# Side-chain chemistry at a minibinder interface with a DUF1018 domain-containing protein

The site on this DUF1018 domain-containing protein poses a mixed chemical problem. Exposed hydrophobic side chains lie along a helix, near charged residues and a loop rich in hydrogen-bonding groups. A binder must cover the nonpolar surface without stripping water from polar groups and leaving them unpaired. The starting design is a two-helix minibinder of 63 residues.

Target sequence: MTAKPLSPAQLKKIQTMFGKLGFEPEDKQGIISSLTNGRATSTKDITFDEAKYLINYLVGQAEPDKVTYQEQCRKVIGRIYRLSYEIGMSYGDTPEDKLMNCAKINKFCRERGAVKKNINEMNLQELKKTHKQFEAILQNNFDNAIRQLIRKSINQKVVMK

Starting binder sequence: SKKEERMEELEENYEEAALELIAILIDNPDKLSEEEIRAIKKALIDLYRSYRRQLRKVMRQRQ

The two are predicted to dock like this:
């Protein structure tokens, strides 16, 4: 089955970036050939996922600090998602589960979050603040679980004795 | 069901291991160093986090 082709918006973005960076046709062909393992030499022939990767690479050539910032944001988002499982907000691992998890996380952030935004609307500092909030929820849940376990243990000793 | 049995097994294993660590604290008042107490607390939270992650593999989204 043929992979999804790049979108018109992706094509326009890539062509703009190639122009901005001053790549010659031979350079473009080499990049496309390397990206596609020799399958293609024209930007029009790449897949959606290949175009996504290429756009990120070209942005990094033009604005290296911006790519580093985006990577930092992605890392914090990943930590938030991991914590969401540990605090009982997220479950499962199917694509449908991941969509529901994202919706639950975004709803929580908009309604109860320190930042009152969807995750994708947050800058790095807002993401870090949200991450700290999720860590605090985990710590509270853990503390409560330990108290309940200790109380359960004490009650069992009293009943048995 | 198999899912309910697995969840009960995970809870029981977690509670047993957590109580063993808690017992060390209770049975040795004022006998543990600050470093030993910190290590037990870290073990407890790591155990809890591991239990929570394993639980998500068994549980499904409602709806």
């Amino acid at each position: 089955m043929t992979a999804k082709p790049l979108s018109p918006a992706q094509l326009k973005k890539i062509q703009t970036m190639f122009g901005k960076l001053g790549f010659e046709p031979e350079d473009k062909q080499g990049i496309i050939s390397s990206l596609t393992n020799g399958r293609a030499t024209s930007t029009k022939d790449i897949t959606f996922d290949e175009a996504k990767y290429l756009i990120n690479y070209l942005v990094g050539q033009a604005e290296p600090d911006k790519v580093t910032y985006q990577e930092q944001c992605r890392k914090v988002i990943g930590r938030i998602y991991r914590l969401s499982y540990e605090i009982g907000m997220s479950y499962g691992d199917t694509p449908e589960d991941k969509l529901m998890n994202c919706a639950k996380i975004n709803k929580f952030c908009r309604e109860r979050g320190a930042v009152k935004k969807n995750i994708n609307e947050m800058n790095l500092q807002e993401l870090k603040k949200t991450h700290k909030q999720f860590e605090a929820i985990l710590q509270n849940n853990f503390d409560n679980a330990i108290r309940q376990l200790i109380r359960k243990s004490i009650n069992q000793k009293v009943v048995m004795k | 069901s198999k899912k309910e049995e697995r969840m009960e097994e995970l809870e029981e294993n977690y509670e047993e291991a957590a109580l063993e660590l808690i017992a060390i604290l209770i049975d040795n008042p004022d006998k543990l160093s600050e470093e030993e107490i910190r290590a037990i607390k870290k073990a407890l939270i790591d155990l809890y986090r591991s239990y929570r992650r394993q639980l998500r593999k068994v549980m499904r989204q409602r709806q």

All structures and binding effects here are computed, and would need testing by experiment. Each round modifies the reference, the best design so far. Substitutions are always in the binder, and residues numbered above 63 belong to the target.

## Helix 2 near target E86

Round 1 introduces R49G + R56F. R49 forms a salt bridge with target E86 and touches L138, although it lies near the like-charged R82, while R56 rests against Y85. The variant is expected to be a much weaker binder. It has no reliable modelled pose. Glycine removes the charge and favors helices poorly, but its effect cannot be separated from that of R56F.

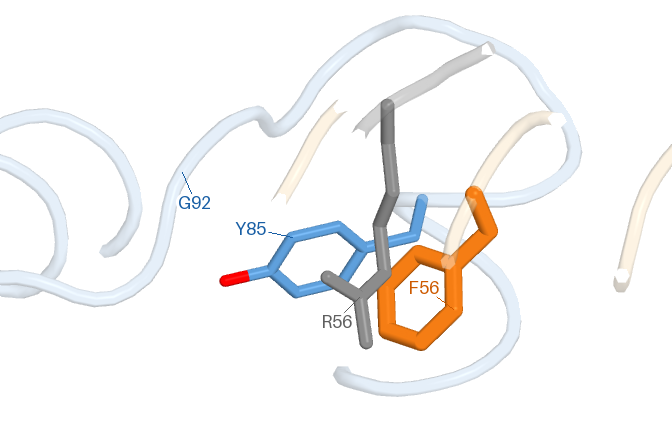
R56F beside target Y85 and G92, with the old side chain in gray, the new one in orange and target residues in blue. In every panel, a dashed line is a polar contact in that particular model; the text counts only contacts that most of the models share.

Round 2 combines Y14V + R49L, changing the same arginine and a helix 1 tyrosine that grazes target A145 and I146. The pair is predicted to weaken binding greatly, and the binder cannot be placed with confidence. Leucine suits a helix, so the missing charge is a plausible factor shared with round 1.

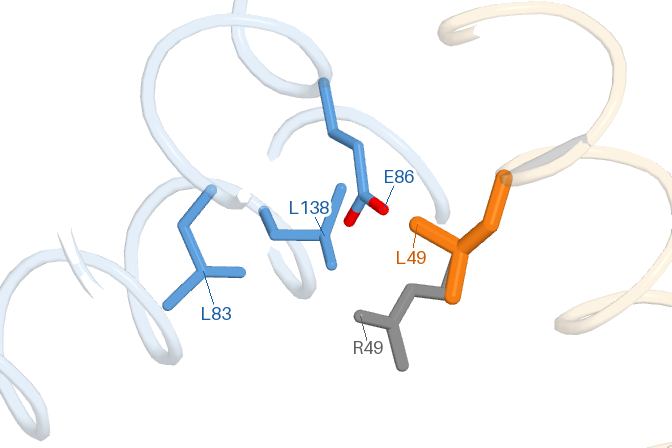
R49L with target L83, E86 and L138.

In round 3, L44A + R49K shortens a leucine lying against target F142 and offers E86 a different cation. The design comes out far behind in the prediction, with no dependable pose. Lysine may not reproduce arginine's hydrogen-bonding geometry, though lost bulk at position 44 could also be responsible.

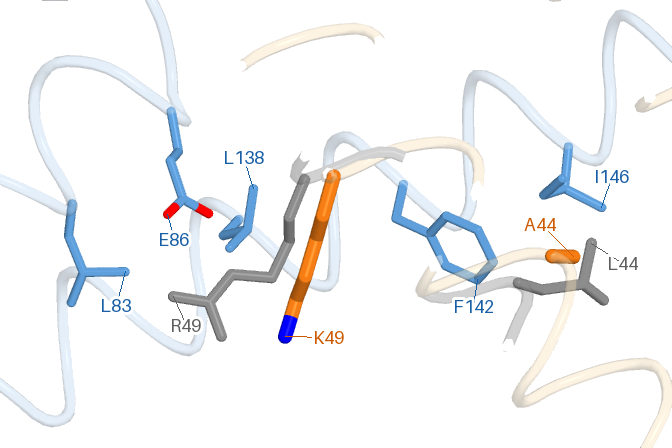
L44A + R49K with target E86, L138, F142 and I146.

## The F142 patch and the binder's tail

Round 4 tests A18S + I45L. A18 lies just within reach of target L149, and I45 contacts F142. This variant is expected to be a stronger binder and becomes the reference. Both positions keep their partners, and binder Y14 now packs against L149. A subtle improvement in fit may underlie the gain, which belongs to the pair jointly.

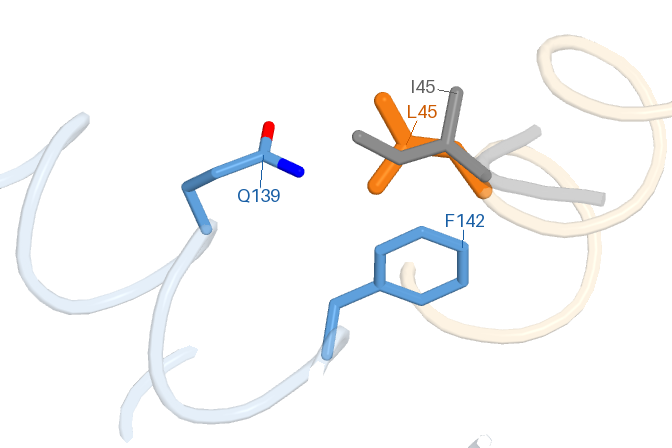
I45L with target Q139 and F142.

Round 5 makes K57Q + Q61L. K57 leans on target Y85, while Q61, in the C-terminal tail, touches Y91 and M100 and hydrogen-bonds to N101. The substitutions are predicted to weaken binding. Neither new residue holds a persistent target contact. Leucine's side chain cannot form a hydrogen bond, which probably helps to loosen the tail.

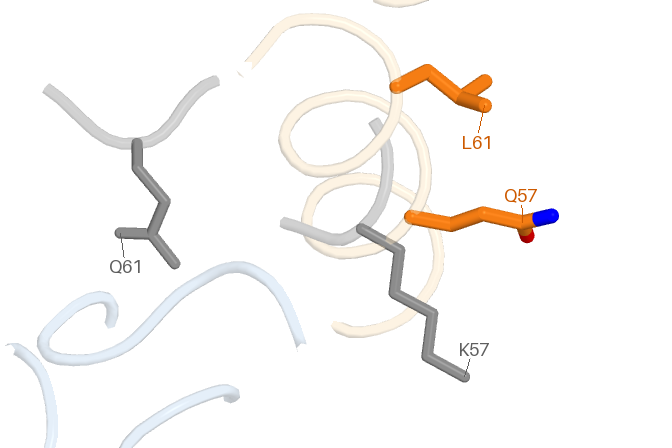
K57Q + Q61L, with the old binder superposed on the new pose.

Round 6, L44A + L45I, alters two neighbors that both touch target F142, returning position 45 to isoleucine. It comes out behind in the prediction. Both residues still reach F142, so the contacts alone do not explain the decline. Two leucines may simply cover the ring more closely.

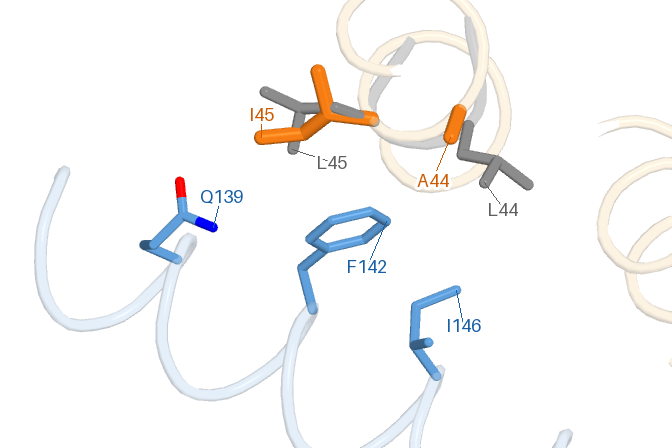
L44A + L45I with target Q139, F142 and I146.

## Polar contacts and the L149 surface

Round 7 applies R49Q + Q61M to the arginine paired with target E86 and the glutamine bonded to N101. The result is expected to be a much weaker binder. Q49 still touches E86 and L138, but a neutral hydrogen bond replaces the salt bridge, and M61 has no lasting partner. Either loss could contribute.

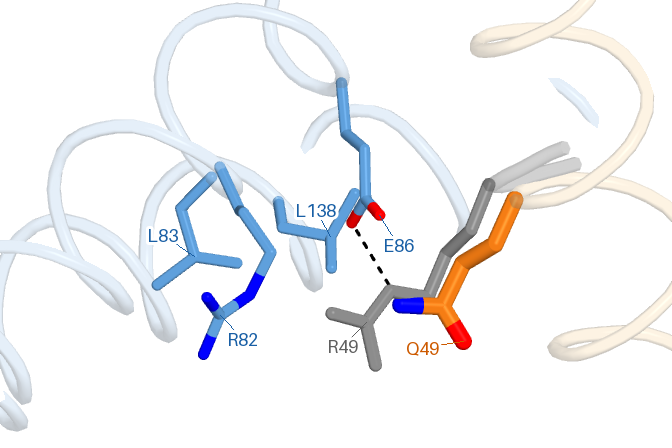
R49Q with target R82, L83, E86 and L138.

Round 8 places Y14F + S18N on helix 1, where Y14 rests on target L149 and S18 only brushes it. These changes are predicted to weaken binding sharply. No trustworthy pose is available to show why. The missing tyrosine hydroxyl is one candidate, and asparagine's greater size and low helix propensity are another.

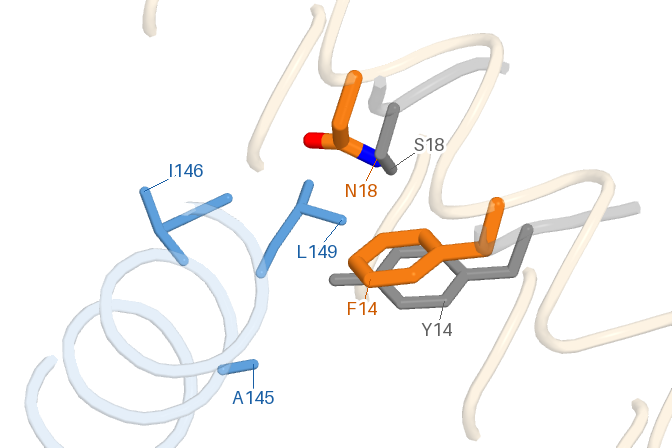
Y14F + S18N with target A145, I146 and L149.

In round 9, R49Y + K57H puts rings in place of the arginine at target E86 and the lysine at Y85. The variant falls far behind in the prediction, and its placement is uncertain. Tyrosine cannot supply a salt bridge, and histidine is shorter than lysine and mostly neutral, so both changes may reduce complementarity.

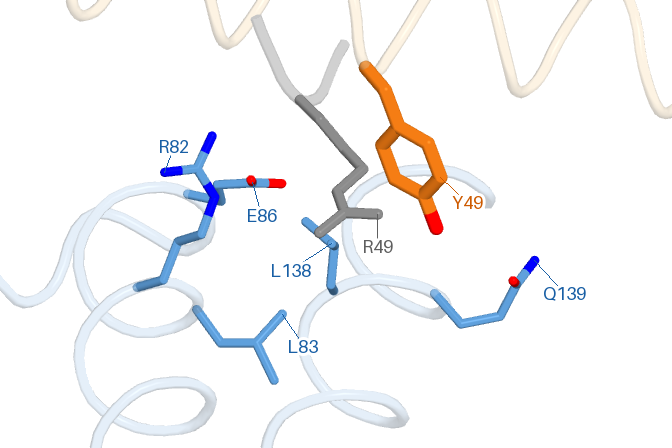
R49Y with target R82, E86, L138 and Q139.

## The target helix from L138 to I150

Round 10 introduces L19A + Y48W. L19 contacts target L149, and Y48 lies among L138, N141, F142 and A145. The design is expected to be a much weaker binder. A19 no longer engages the target, W48 keeps its neighbors except L138, and binder I22 loses I146. A new salt bridge from binder D27 to K157 and a backbone hydrogen bond from M59 to G92 apparently cannot offset the poorer hydrophobic fit.

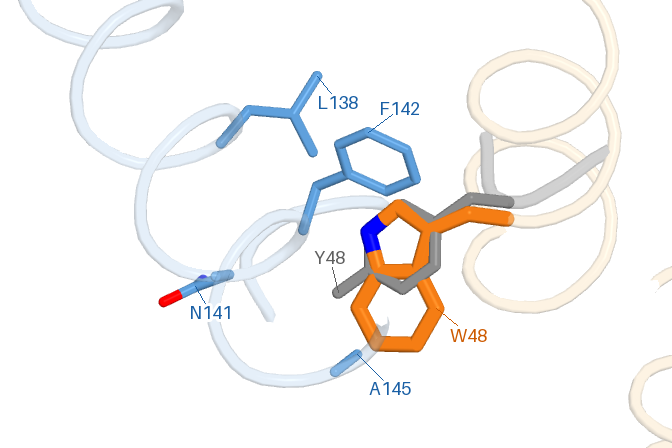
Y48W with target L138, N141, F142 and A145.

Round 11, Y48V + Q63R, replaces the same tyrosine and a terminal glutamine with no regular target partner. It is predicted to weaken binding greatly and gives no well-defined complex. Valine is probably too short to span the surface that the tyrosine ring covers, although Q63R may also contribute.

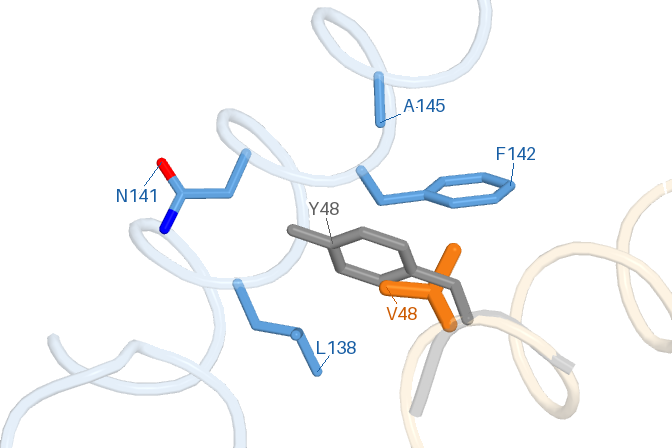
Y48V with target L138, N141, F142 and A145.

Round 12 makes L44F + Y48D at two positions bordering target F142. This pair comes out far behind in the prediction, without a credible pose. Aspartate would bring a charge onto a largely nonpolar patch at a cost in desolvation, and phenylalanine might crowd the adjoining surface.

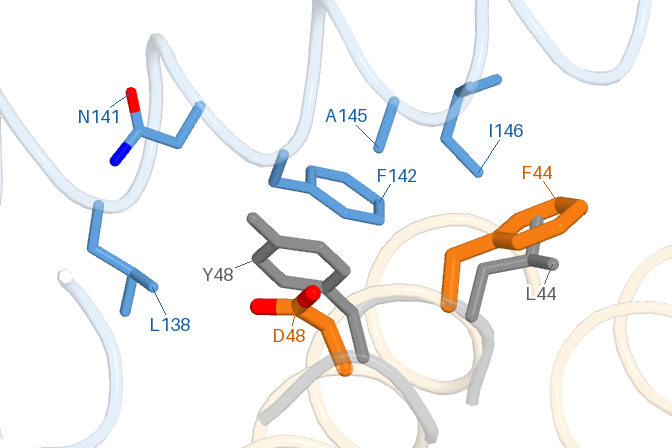
L44F + Y48D with target L138, N141, F142, A145 and I146.

## In and around the target's Y91 loop

Round 13 tests I22L + R56W. I22 touches target I146, L149 and I150, while R56 lies against Y85, G88 and Y91 and shares a backbone hydrogen bond with G92. Predicted binding is about unchanged, and the round 4 design remains the reference. L22 retains I146 and I150, and W56 contacts Y85, Y91 and G92. Binder R60 gains D93 as Y14 loses L149, so gains and losses may cancel.

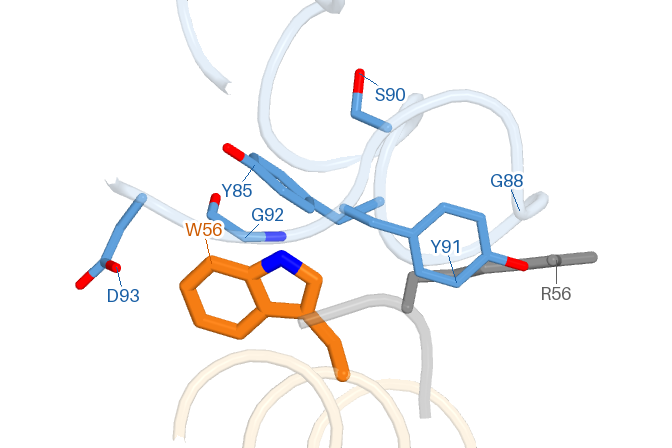
R56W with target Y85, G88, Y91, G92 and D93.

Round 14 changes the tail with M59R + Q61M. M59 lightly touches target Y91 and G92, and Q61 contacts Y91, M100 and N101. The variant is expected to be a weaker binder. Neither new residue stays on the target, and Y14 loses L149. Round 7 shares Q61M but falls further, suggesting that R49Q is more costly than M59R.

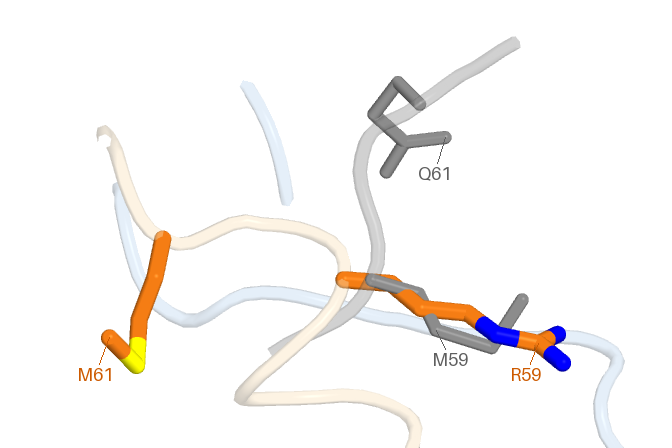
M59R + Q61M, with the old binder superposed on the new pose.

Round 15 combines I26V + R52M. I26 has no consistent target contact, whereas R52 lies against target E86 and hydrogen-bonds to its backbone. The pair is predicted to strengthen binding and is carried forward. M52 keeps the packing without the hydrogen bond, Q61 gains a hydrogen bond to D97, and R62 meets Y91. With R49 and R53 nearby to pair with E86, another cation may be unnecessary, though the role of V26 is unresolved.

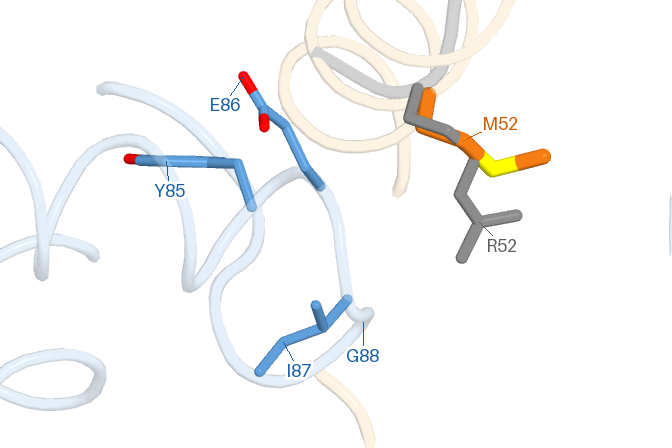
R52M with target Y85, E86, I87 and G88.

Round 16 introduces S18G + R62P, at a serine skimming target L149 and a tail arginine resting on Y91. The design comes out ahead in the prediction and becomes the reference. Both contacts persist, while Q61 loses its packing and backbone hydrogen bond with D97, so the contacts offer no clear explanation. Proline might restrict the tail to a favorable shape.

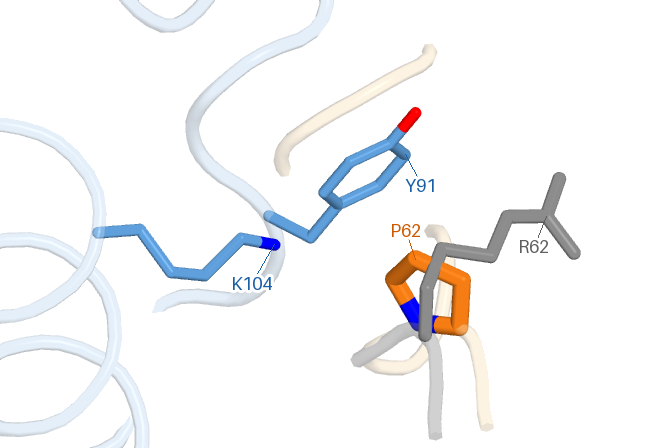
R62P with target Y91 and K104.

## Helix 1 with the F142 patch and the tail

Round 17 makes E15D + L45M. E15 forms a salt bridge with target K152, and L45 sits against F142. The variant comes out about level in the prediction and is not carried forward. D15 preserves the bridge, and M45 reaches L138 and Q139 as well as F142. Conserved charge and hydrophobicity may suffice here, with no evident net benefit from the wider reach.

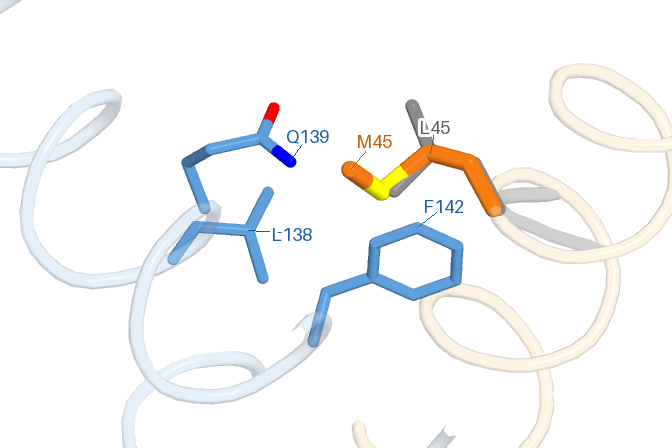
L45M with target L138, Q139 and F142.

In round 18, L19W + L45G enlarges the leucine touching target L149 and S153 and removes a side chain from beside F142. It is predicted to weaken binding severely, leaving no reliable pose. Tryptophan may be too bulky, while glycine could both uncover F142 and destabilize helix 2.

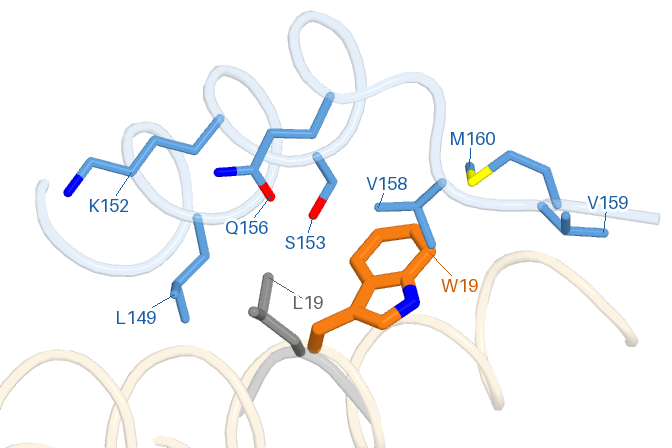
L19W with target L149, K152, S153 and Q156.

Round 19 tests Y14M + Q61K. Y14 contacts target L149, and Q61 touches M100 while hydrogen-bonding to D97, N101, K104 and the backbone of Y91. The variant is expected to be a much weaker binder. M14 disengages, and K61 only grazes Y91. Hydrogen bonds from R56 to the Y85 and E86 backbone and from M59 to G92 disappear, although R53 gains packing against E86 and R56 against G88. Lysine's side chain donates hydrogen bonds but cannot accept them, and it may be repelled by K104, which could disrupt this network.

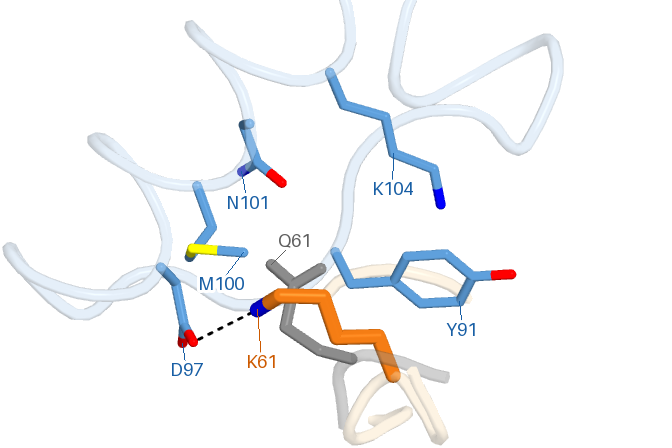
Q61K with target Y91, D97, M100, N101 and K104.

## The interface as a whole

The best design is that of round 16, which differs from the start by A18G + I26V + I45L + R52M + R62P. It is expected to be a much stronger binder than the starting design, and its interface is modelled with confidence.

Final binder sequence: SKKEERMEELEENYEEAGLELIAILVDNPDKLSEEEIRAIKKALLDLYRSYMRQLRKVMRQPQ

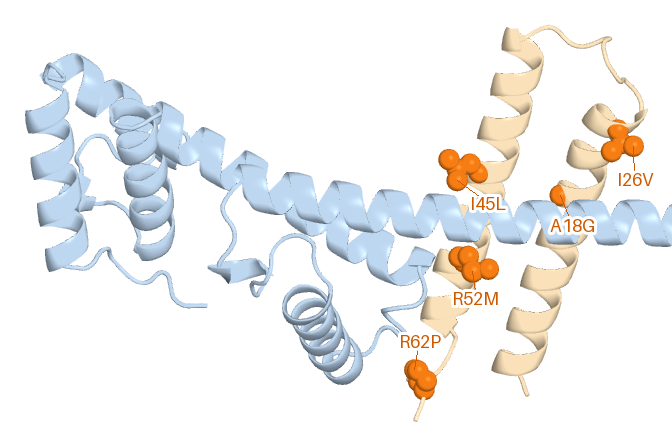
The final complex, with the target in pale blue, the binder in pale orange and side chains that differ from the start as orange spheres.

The predictions favor a hydrophobic center bordered by matched charges. Binder Y48 spans target L138, N141, F142 and A145, supported by medium-sized nonpolar side chains at 44 and 45 against F142. On helix 1, Y14, L19 and I22 cover L149 and I150, with a small residue at 18. Acidic residues at 15 and 27 pair with target K152 and K157. Arginines at 49 and 53 pair with E86, while position 52 can be nonpolar. Toward the tail, long side chains at 56 and 57 cover Y85, M59 and P62 rest on Y91, and Q61 supplies an amide that both donates and accepts hydrogen bonds.

The predictions disfavor every tested variant that replaces Y14, L19, L44, Y48, R49, K57 or Q61. Because substitutions always come in pairs, the case is firmest for Y48, R49 and Q61, where several replacements agree. They argue against shrinking or overfilling the hydrophobic contacts, placing a charge at 48, exchanging the arginine at 49, or trading the amide at 61 for a nonpolar or cationic side chain.